# Editing a minibinder against a SnoaL-like polyketide cyclase

The target is a SnoaL-like polyketide cyclase from Chitinophagaceae.

Target sequence: MSLRAFIHDFYENAINGKAKTRALLEPFVADETLLEHVDSFEAGFPLYRVAIEDIVEEGNRIVLRARFHGTHTGNFNGIPASGRTVEVPFMMMYHIEDGKIVQHWLFADTMDLLTQMGMMKRPEAQAAV

Starting binder sequence: SPPKITLLWEAEGSEGILIRVYRVDKPDGTIDFVFSFEDLDTGVVTIYIRDENLDLLEEIVYN

The predicted pose of the binder on its target:
């Protein structure tokens, strides 16, 4: 199976619109910190989805340009539900060995997430010329 | 008795901003959430204090 096919299968079968149980995730993921990350975001944003916008692969590495789609109806890291719907671009690198993700690197703008959740006000004050 | 302060989440945001989120359990049984944004280059800290419905109570800037 190509890495491109593997990543599409991972998001379609374990993530997008799914309860993201360990039974669904463990066929694809051996990286415990990724499992914990998914648990945290599923708790805050139940049944969240990821749209893959671009894939670059080389050897055992995949880089995604992607977009997170979720509604904050659960408890996210102790923060009570805001009811806000968010759409957050991110990039992720996966290292894959023996048919499973063994390491990941997430690159995302956490300020963007918190702003869309309504936790930070967004004045455009520096545009005054 | 003093309020109980719990760090809920810490992350680095864009452009060198350190983000910390706290839960504050006040002696009267109510809860506040404190959102702290520290610019690691300038040392300026912006704090949003929100009630348990996440409505803004106070905005504080330190530097």

All structures and binding effects here are computed predictions, not experimental measurements.

## L54H + L56D

What happens when two loop leucines of the binder become histidine and aspartate?

Result: The variant scores below the starting binder, which remains the working design. Binder L54 lies against target P80, S82 and M119, while L56 has no stable contact. The edited binder cannot be placed reliably on the target. Losing the nonpolar packing of L54 is a plausible cause, but the two edits are not separated.

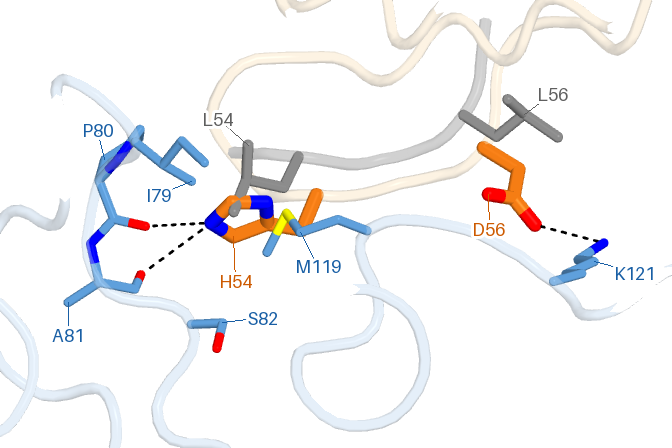
L54H + L56D near target I79, P80, A81, S82, M119 and K121, with old side chains gray, new ones orange and target residues blue. Each close-up shows one of several predicted models, with close polar atoms joined by dashes; only those that persist from model to model count as bonds in the text.

## I19T

How does threonine compare with isoleucine at position 19, on the binder's second strand?

Result: Predicted binding is reduced, and I19 stays. Isoleucine touches target T110, M111 and L114, whereas threonine reaches only L114. Binder S14 gains contact with target F107 and a backbone hydrogen bond to A108, but these apparently do not make up for a smaller, more polar side chain against the target helix.

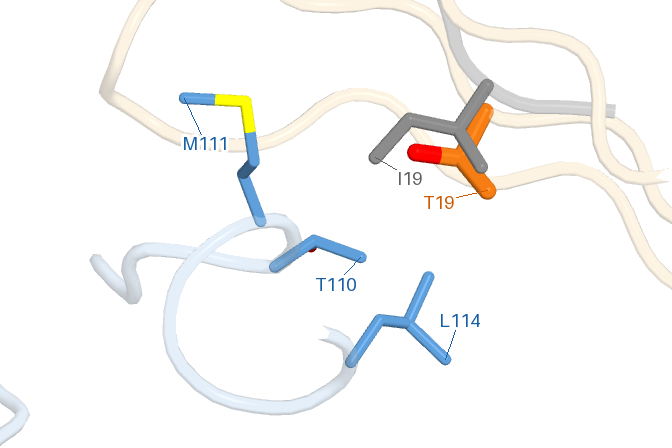
I19T beside target T110, M111 and L114.

## I5V

What does trimming one carbon from I5, on the binder's first strand, do?

Result: The edit is predicted to be harmless, but brings no gain and is not kept. Neither isoleucine nor valine makes lasting contact with the target, and both suit a strand, which probably explains the tie.

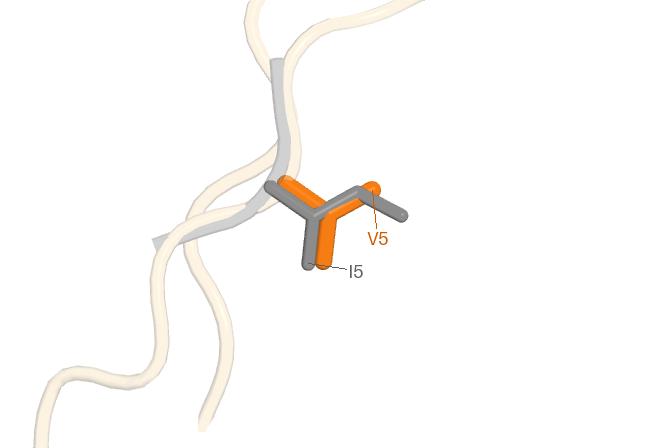
I5V, with no target residue close enough to draw.

## G13V + E52A

What follows when the binder's first-strand G13 becomes valine and its loop residue E52 becomes alanine?

Result: The pair underperforms in silico and is dropped. G13 has no steady partner, and E52 only grazes target P80. The variant has no dependable bound position, so the contacts do not reveal which edit matters or why.

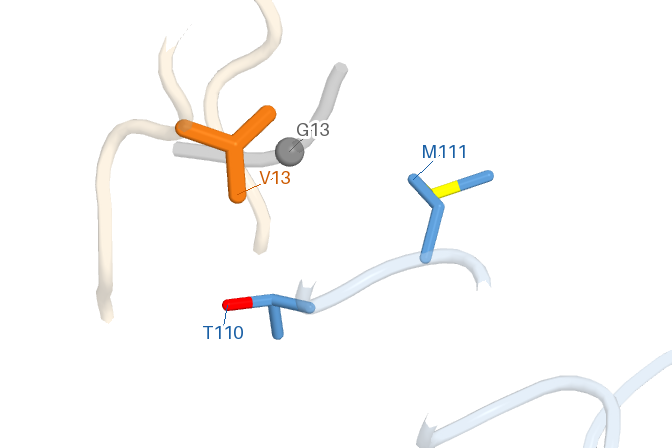
G13V near target T110 and M111.

## L54Y

How does the binder fare with tyrosine at loop position 54?

Result: It scores far below the working design, so leucine stays. The modelled fit of L54 against target P80, S82 and M119 gives way to an uncertain placement of the whole binder. A rigid ring with a polar hydroxyl may be too bulky for a spot that accommodates leucine.

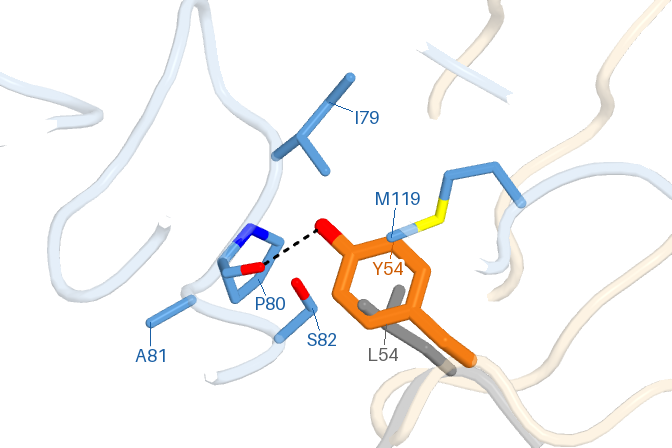
L54Y with target I79, P80, A81, S82 and M119.

## I19K

What is the effect of lysine at position 19 of the binder's second strand?

Result: Predicted binding is sharply reduced, and the edit is discarded. I19 rests on target T110, M111 and L114, but no trustworthy complex emerges with lysine. The likely difficulty is burying a positive charge against a largely nonpolar patch, where nothing replaces the water it must shed.

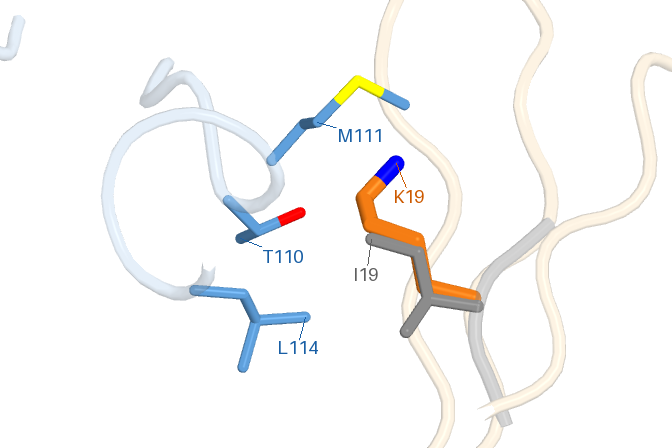
I19K beside target T110, M111 and L114.

## F33N

What if asparagine replaces F33 on the binder's third strand?

Result: This edit is predicted to be very harmful, and F33 is retained. Its ring lies on target P80, a pairing that is often favorable between aromatic residues and proline. Small, polar asparagine offers no comparable surface, which may be why the binder no longer finds a well-defined position.

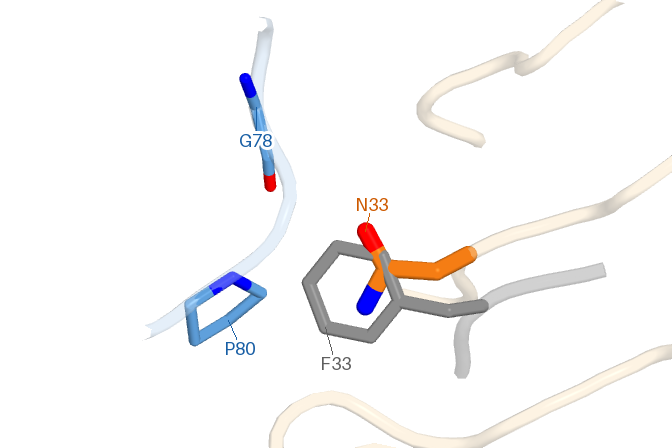
F33N near target G78 and P80.

## L8Q

How does glutamine do in place of L8 on the binder's first strand?

Result: The variant outperforms the starting binder in silico and becomes the working design. Both residues lie against target G78, so the contacts do not explain the gain. Glutamine may simply suit a partly exposed position better than leucine does.

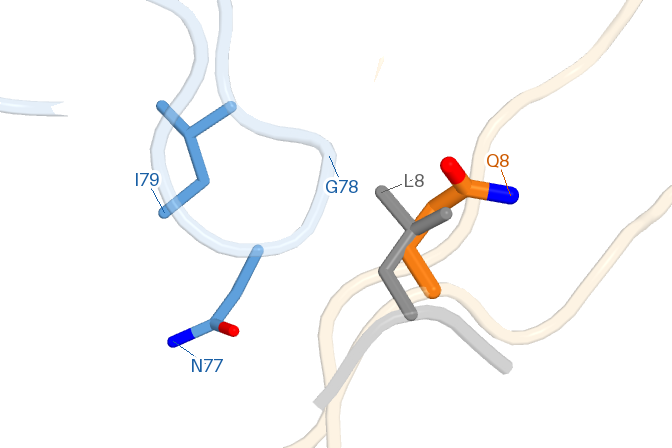
L8Q with target N77, G78 and I79.

## E59R

What does reversing the charge at position 59, on the binder's fifth strand, do?

Result: Predicted binding is reduced, so glutamate remains. In the working design, E59 forms a salt bridge with target K121, whereas arginine finds no stable partner. The loss probably reflects that missing attraction, perhaps with repulsion between the two positive side chains.

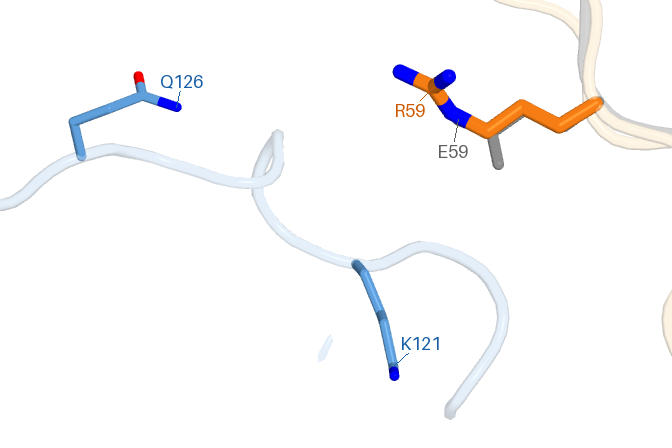
E59R near target K121 and Q126.

## A11E

What happens when A11 on the binder's first strand becomes glutamate?

Result: Predicted binding is improved, and A11E joins L8Q in the working design. With L8Q alone, A11 has no consistent target contact, but E11 forms a hydrogen bond to target T110. The longer side chain appears to supply both the reach and an acceptor for this polar helix residue.

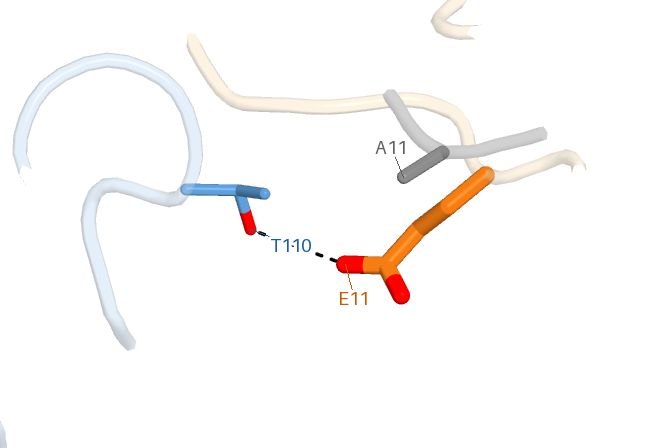
A11E beside target T110.

## L54W

How does tryptophan compare with leucine at the binder's loop position 54?

Result: It underperforms by a wide margin in silico and is set aside. Leucine nestles against target P80, S82 and M119, while the tryptophan variant cannot be positioned with confidence. Together with L54Y, this suggests that the site has little room for a large ring, even a hydrophobic one.

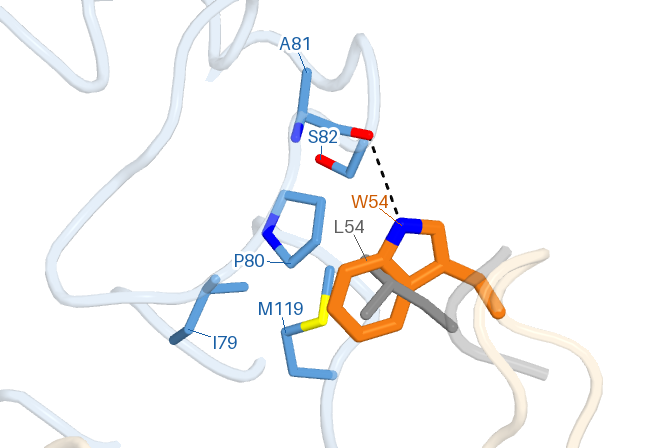
L54W with target I79, P80, A81, S82 and M119.

## E15K

What comes of swapping glutamate for lysine at the binder's loop position 15?

Result: Predicted binding is essentially unchanged, and the working design keeps E15. That glutamate has no regular partner, whereas lysine forms a salt bridge with target D109. Meanwhile binder E11 loses its hydrogen bond to target T110, so the gain and loss may cancel.

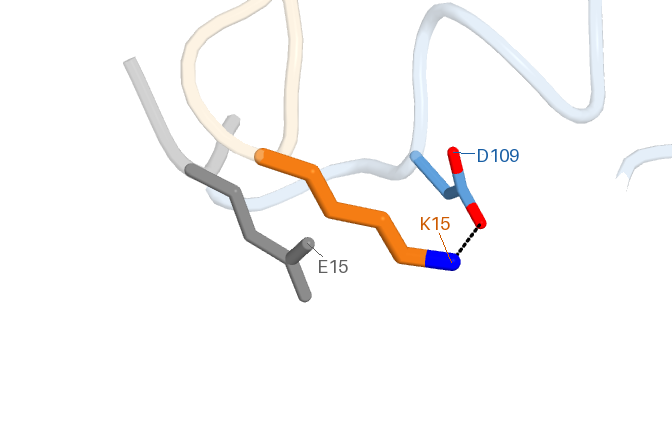
E15K beside target D109.

## F35I + L54G

What if the binder's third-strand F35 becomes isoleucine while loop residue L54 becomes glycine?

Result: The variant scores far below the working design, and neither edit is kept. F35 spans target I79 and M119, but I35 touches only M119. G54 gives up leucine's contacts with target P80, S82 and M119, and binder W9 also loses target I79. Thinner nonpolar packing is the likely cause, though this variant cannot apportion it between the edits.

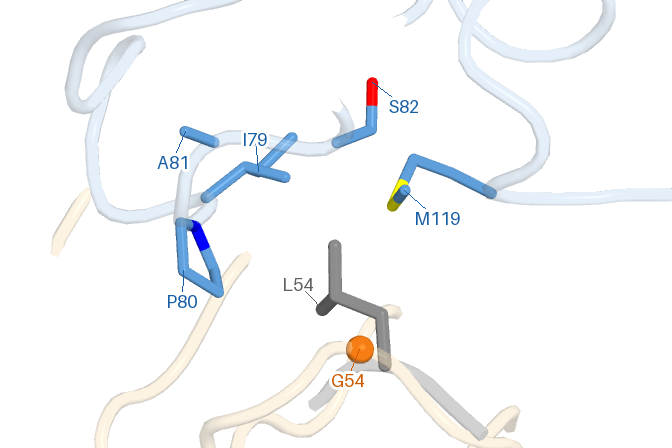
L54G with target I79, P80, A81, S82 and M119.

## W9N + R50W

How does the binder respond to asparagine at first-strand position 9 and tryptophan at fourth-strand position 50?

Result: The combination is predicted to be very harmful and is dropped. In the working design, W9 covers target F76, N77, I79, T110 and L114, while R50 lies along target M119 and hydrogen-bonds to the backbone of G118 and M119.

The variant sits on the target differently. W50 now covers target F76, N77, I79 and L114 and hydrogen-bonds to the N77 backbone, while N9 hydrogen-bonds to the target's M119 backbone and touches M120. This near exchange of partners suggests that the patch around target F76 favors a large aromatic group, but that reaching it from position 50 gives a poorer overall fit.

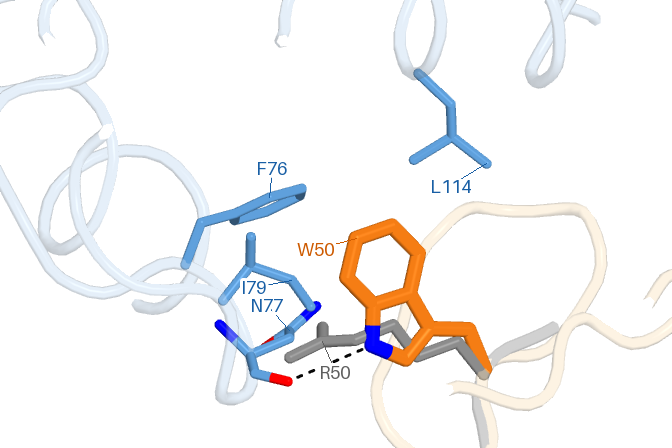
R50W, with the old binder laid onto the new pose, near target F76, N77, I79 and L114.

## G13S + E15K

What do serine at the binder's first-strand position 13 and lysine at loop position 15 do together?

Result: The pair is predicted to be helpful, and both edits enter the working design. Neither old residue engages the target steadily. Now S13 touches target M111, K15 rests against target D109 and forms a salt bridge with it, and binder S14 hydrogen-bonds to the backbone of target A108. Since E15K alone makes no clear difference, G13S appears to matter, either by itself or by helping seat the lysine's loop.

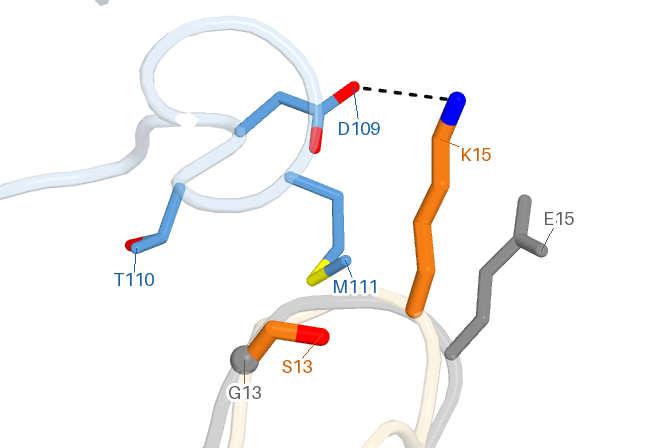
G13S + E15K with target D109, T110 and M111.

## F35I

How does isoleucine fare at the binder's third-strand position 35 as a single edit?

Result: Predicted binding is reduced, so F35 stays. Isoleucine keeps target M119 but misses I79. Binder W9 also loses target I79, S14 loses its hydrogen bond to target A108, and K15 no longer lies against target D109, though their salt bridge persists. The longer aromatic side chain seems to bridge two target loops and help position other contacts.

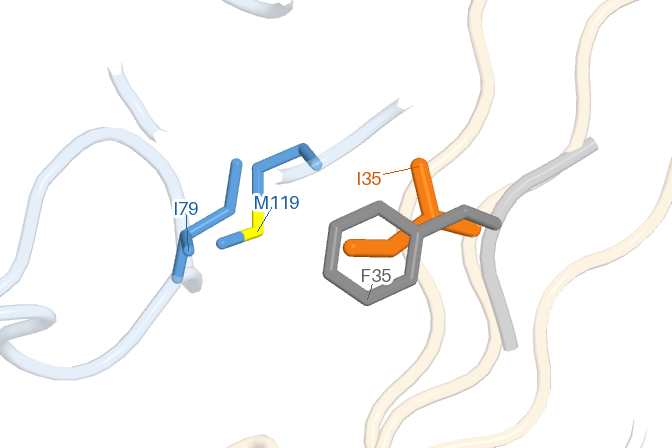
F35I beside target I79 and M119.

## I19A

What happens with alanine at position 19 of the binder's second strand?

Result: The variant scores far below the working design and is discarded. Where isoleucine meets target T110, M111 and L114, alanine only brushes L114. Binder E11 trades its hydrogen bond with target T110 for simple contact, and S14 loses its bond to target A108. With threonine and lysine also underperforming, this position appears to need both bulk and nonpolar character.

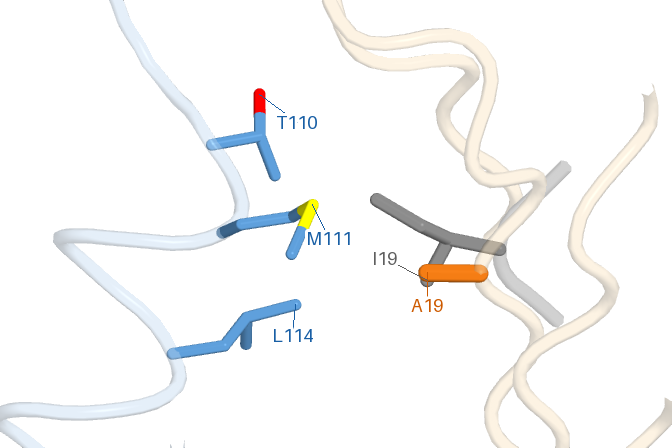
I19A beside target T110, M111 and L114.

## I5V with the accumulated edits

What does valine do at the binder's first-strand position 5 in the current working design?

Result: The variant scores about level with it, and I5 is left in place. Again neither side chain has a steady target partner, consistent with a conservative edit away from the interface.

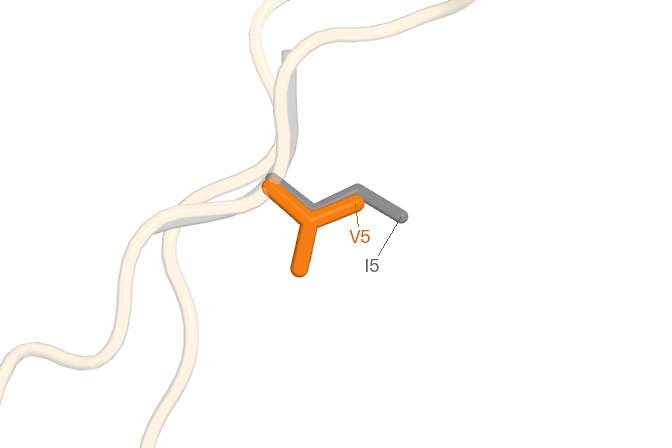
I5V, with no target residue near enough to be shown.

## I5V + F35I

How do these first- and third-strand binder edits behave in combination?

Result: They underperform in silico, and neither is adopted. Position 5 still makes no lasting contact. I35 touches target M119 without reaching I79, binder W9 loses I79 too, and K15 loses its packing against target D109. The resemblance to F35I alone, together with the neutrality of I5V, points to position 35 as the cause.

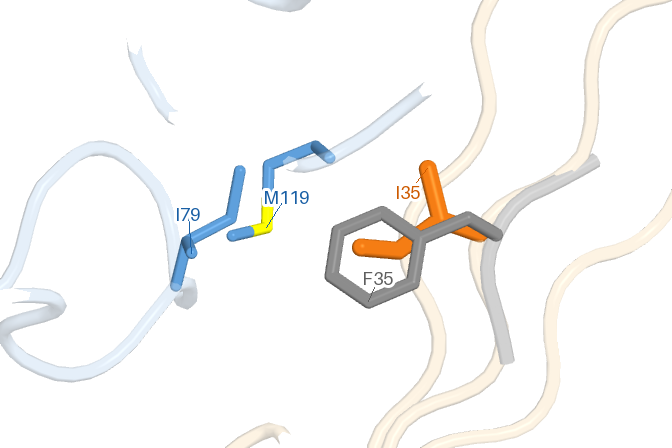
F35I with target I79 and M119.

## The final design

The best design carries L8Q + A11E + G13S + E15K. It scores far above the starting binder, and its interface is predicted with confidence.

Final binder sequence: SPPKITLQWEEESSKGILIRVYRVDKPDGTIDFVFSFEDLDTGVVTIYIRDENLDLLEEIVYN

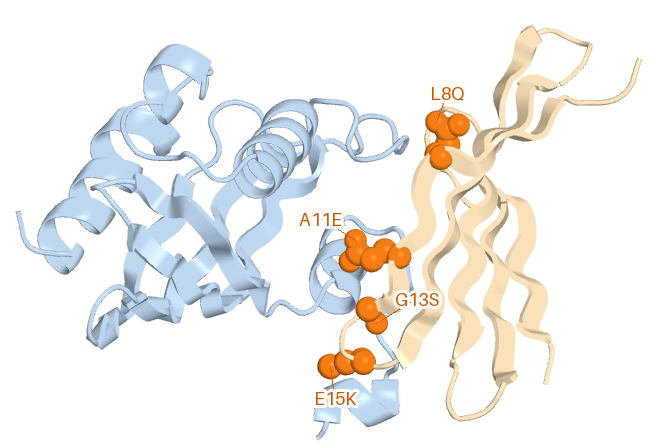
The whole final complex, with the target pale blue, the binder pale orange and side chains that differ from the start as orange spheres.

## What this target wants from a binder

The predictions favor a sheet with a substantial nonpolar face. On the binder, that means a bulky aliphatic I19 against target T110, M111 and L114, an aromatic F33 on target P80, and an aromatic F35 across target I79 and M119. Position 54 favors leucine's moderate size against target P80, S82 and M119. Binder W9 covers the patch around target F76, and R50 donates hydrogen bonds to the target backbone at G118 and M119, although these two are only edited together. Binder I17, V21, F37 and Y48 complete the modelled surface but are untested.

Around this core, the predictions favor polar binder residues: Q8 by target G78, E11 bonding to target T110, and an acidic E59 facing target K121. They also favor a small S13 by target M111 in combination with a basic K15 facing target D109.

The predictions argue against small or charged residues at binder position 19, replacing the rings at 33 or 35, large aromatics at 54, and a positive charge at 59. A new contact does not guarantee better predicted binding, because the same edit can cost another elsewhere.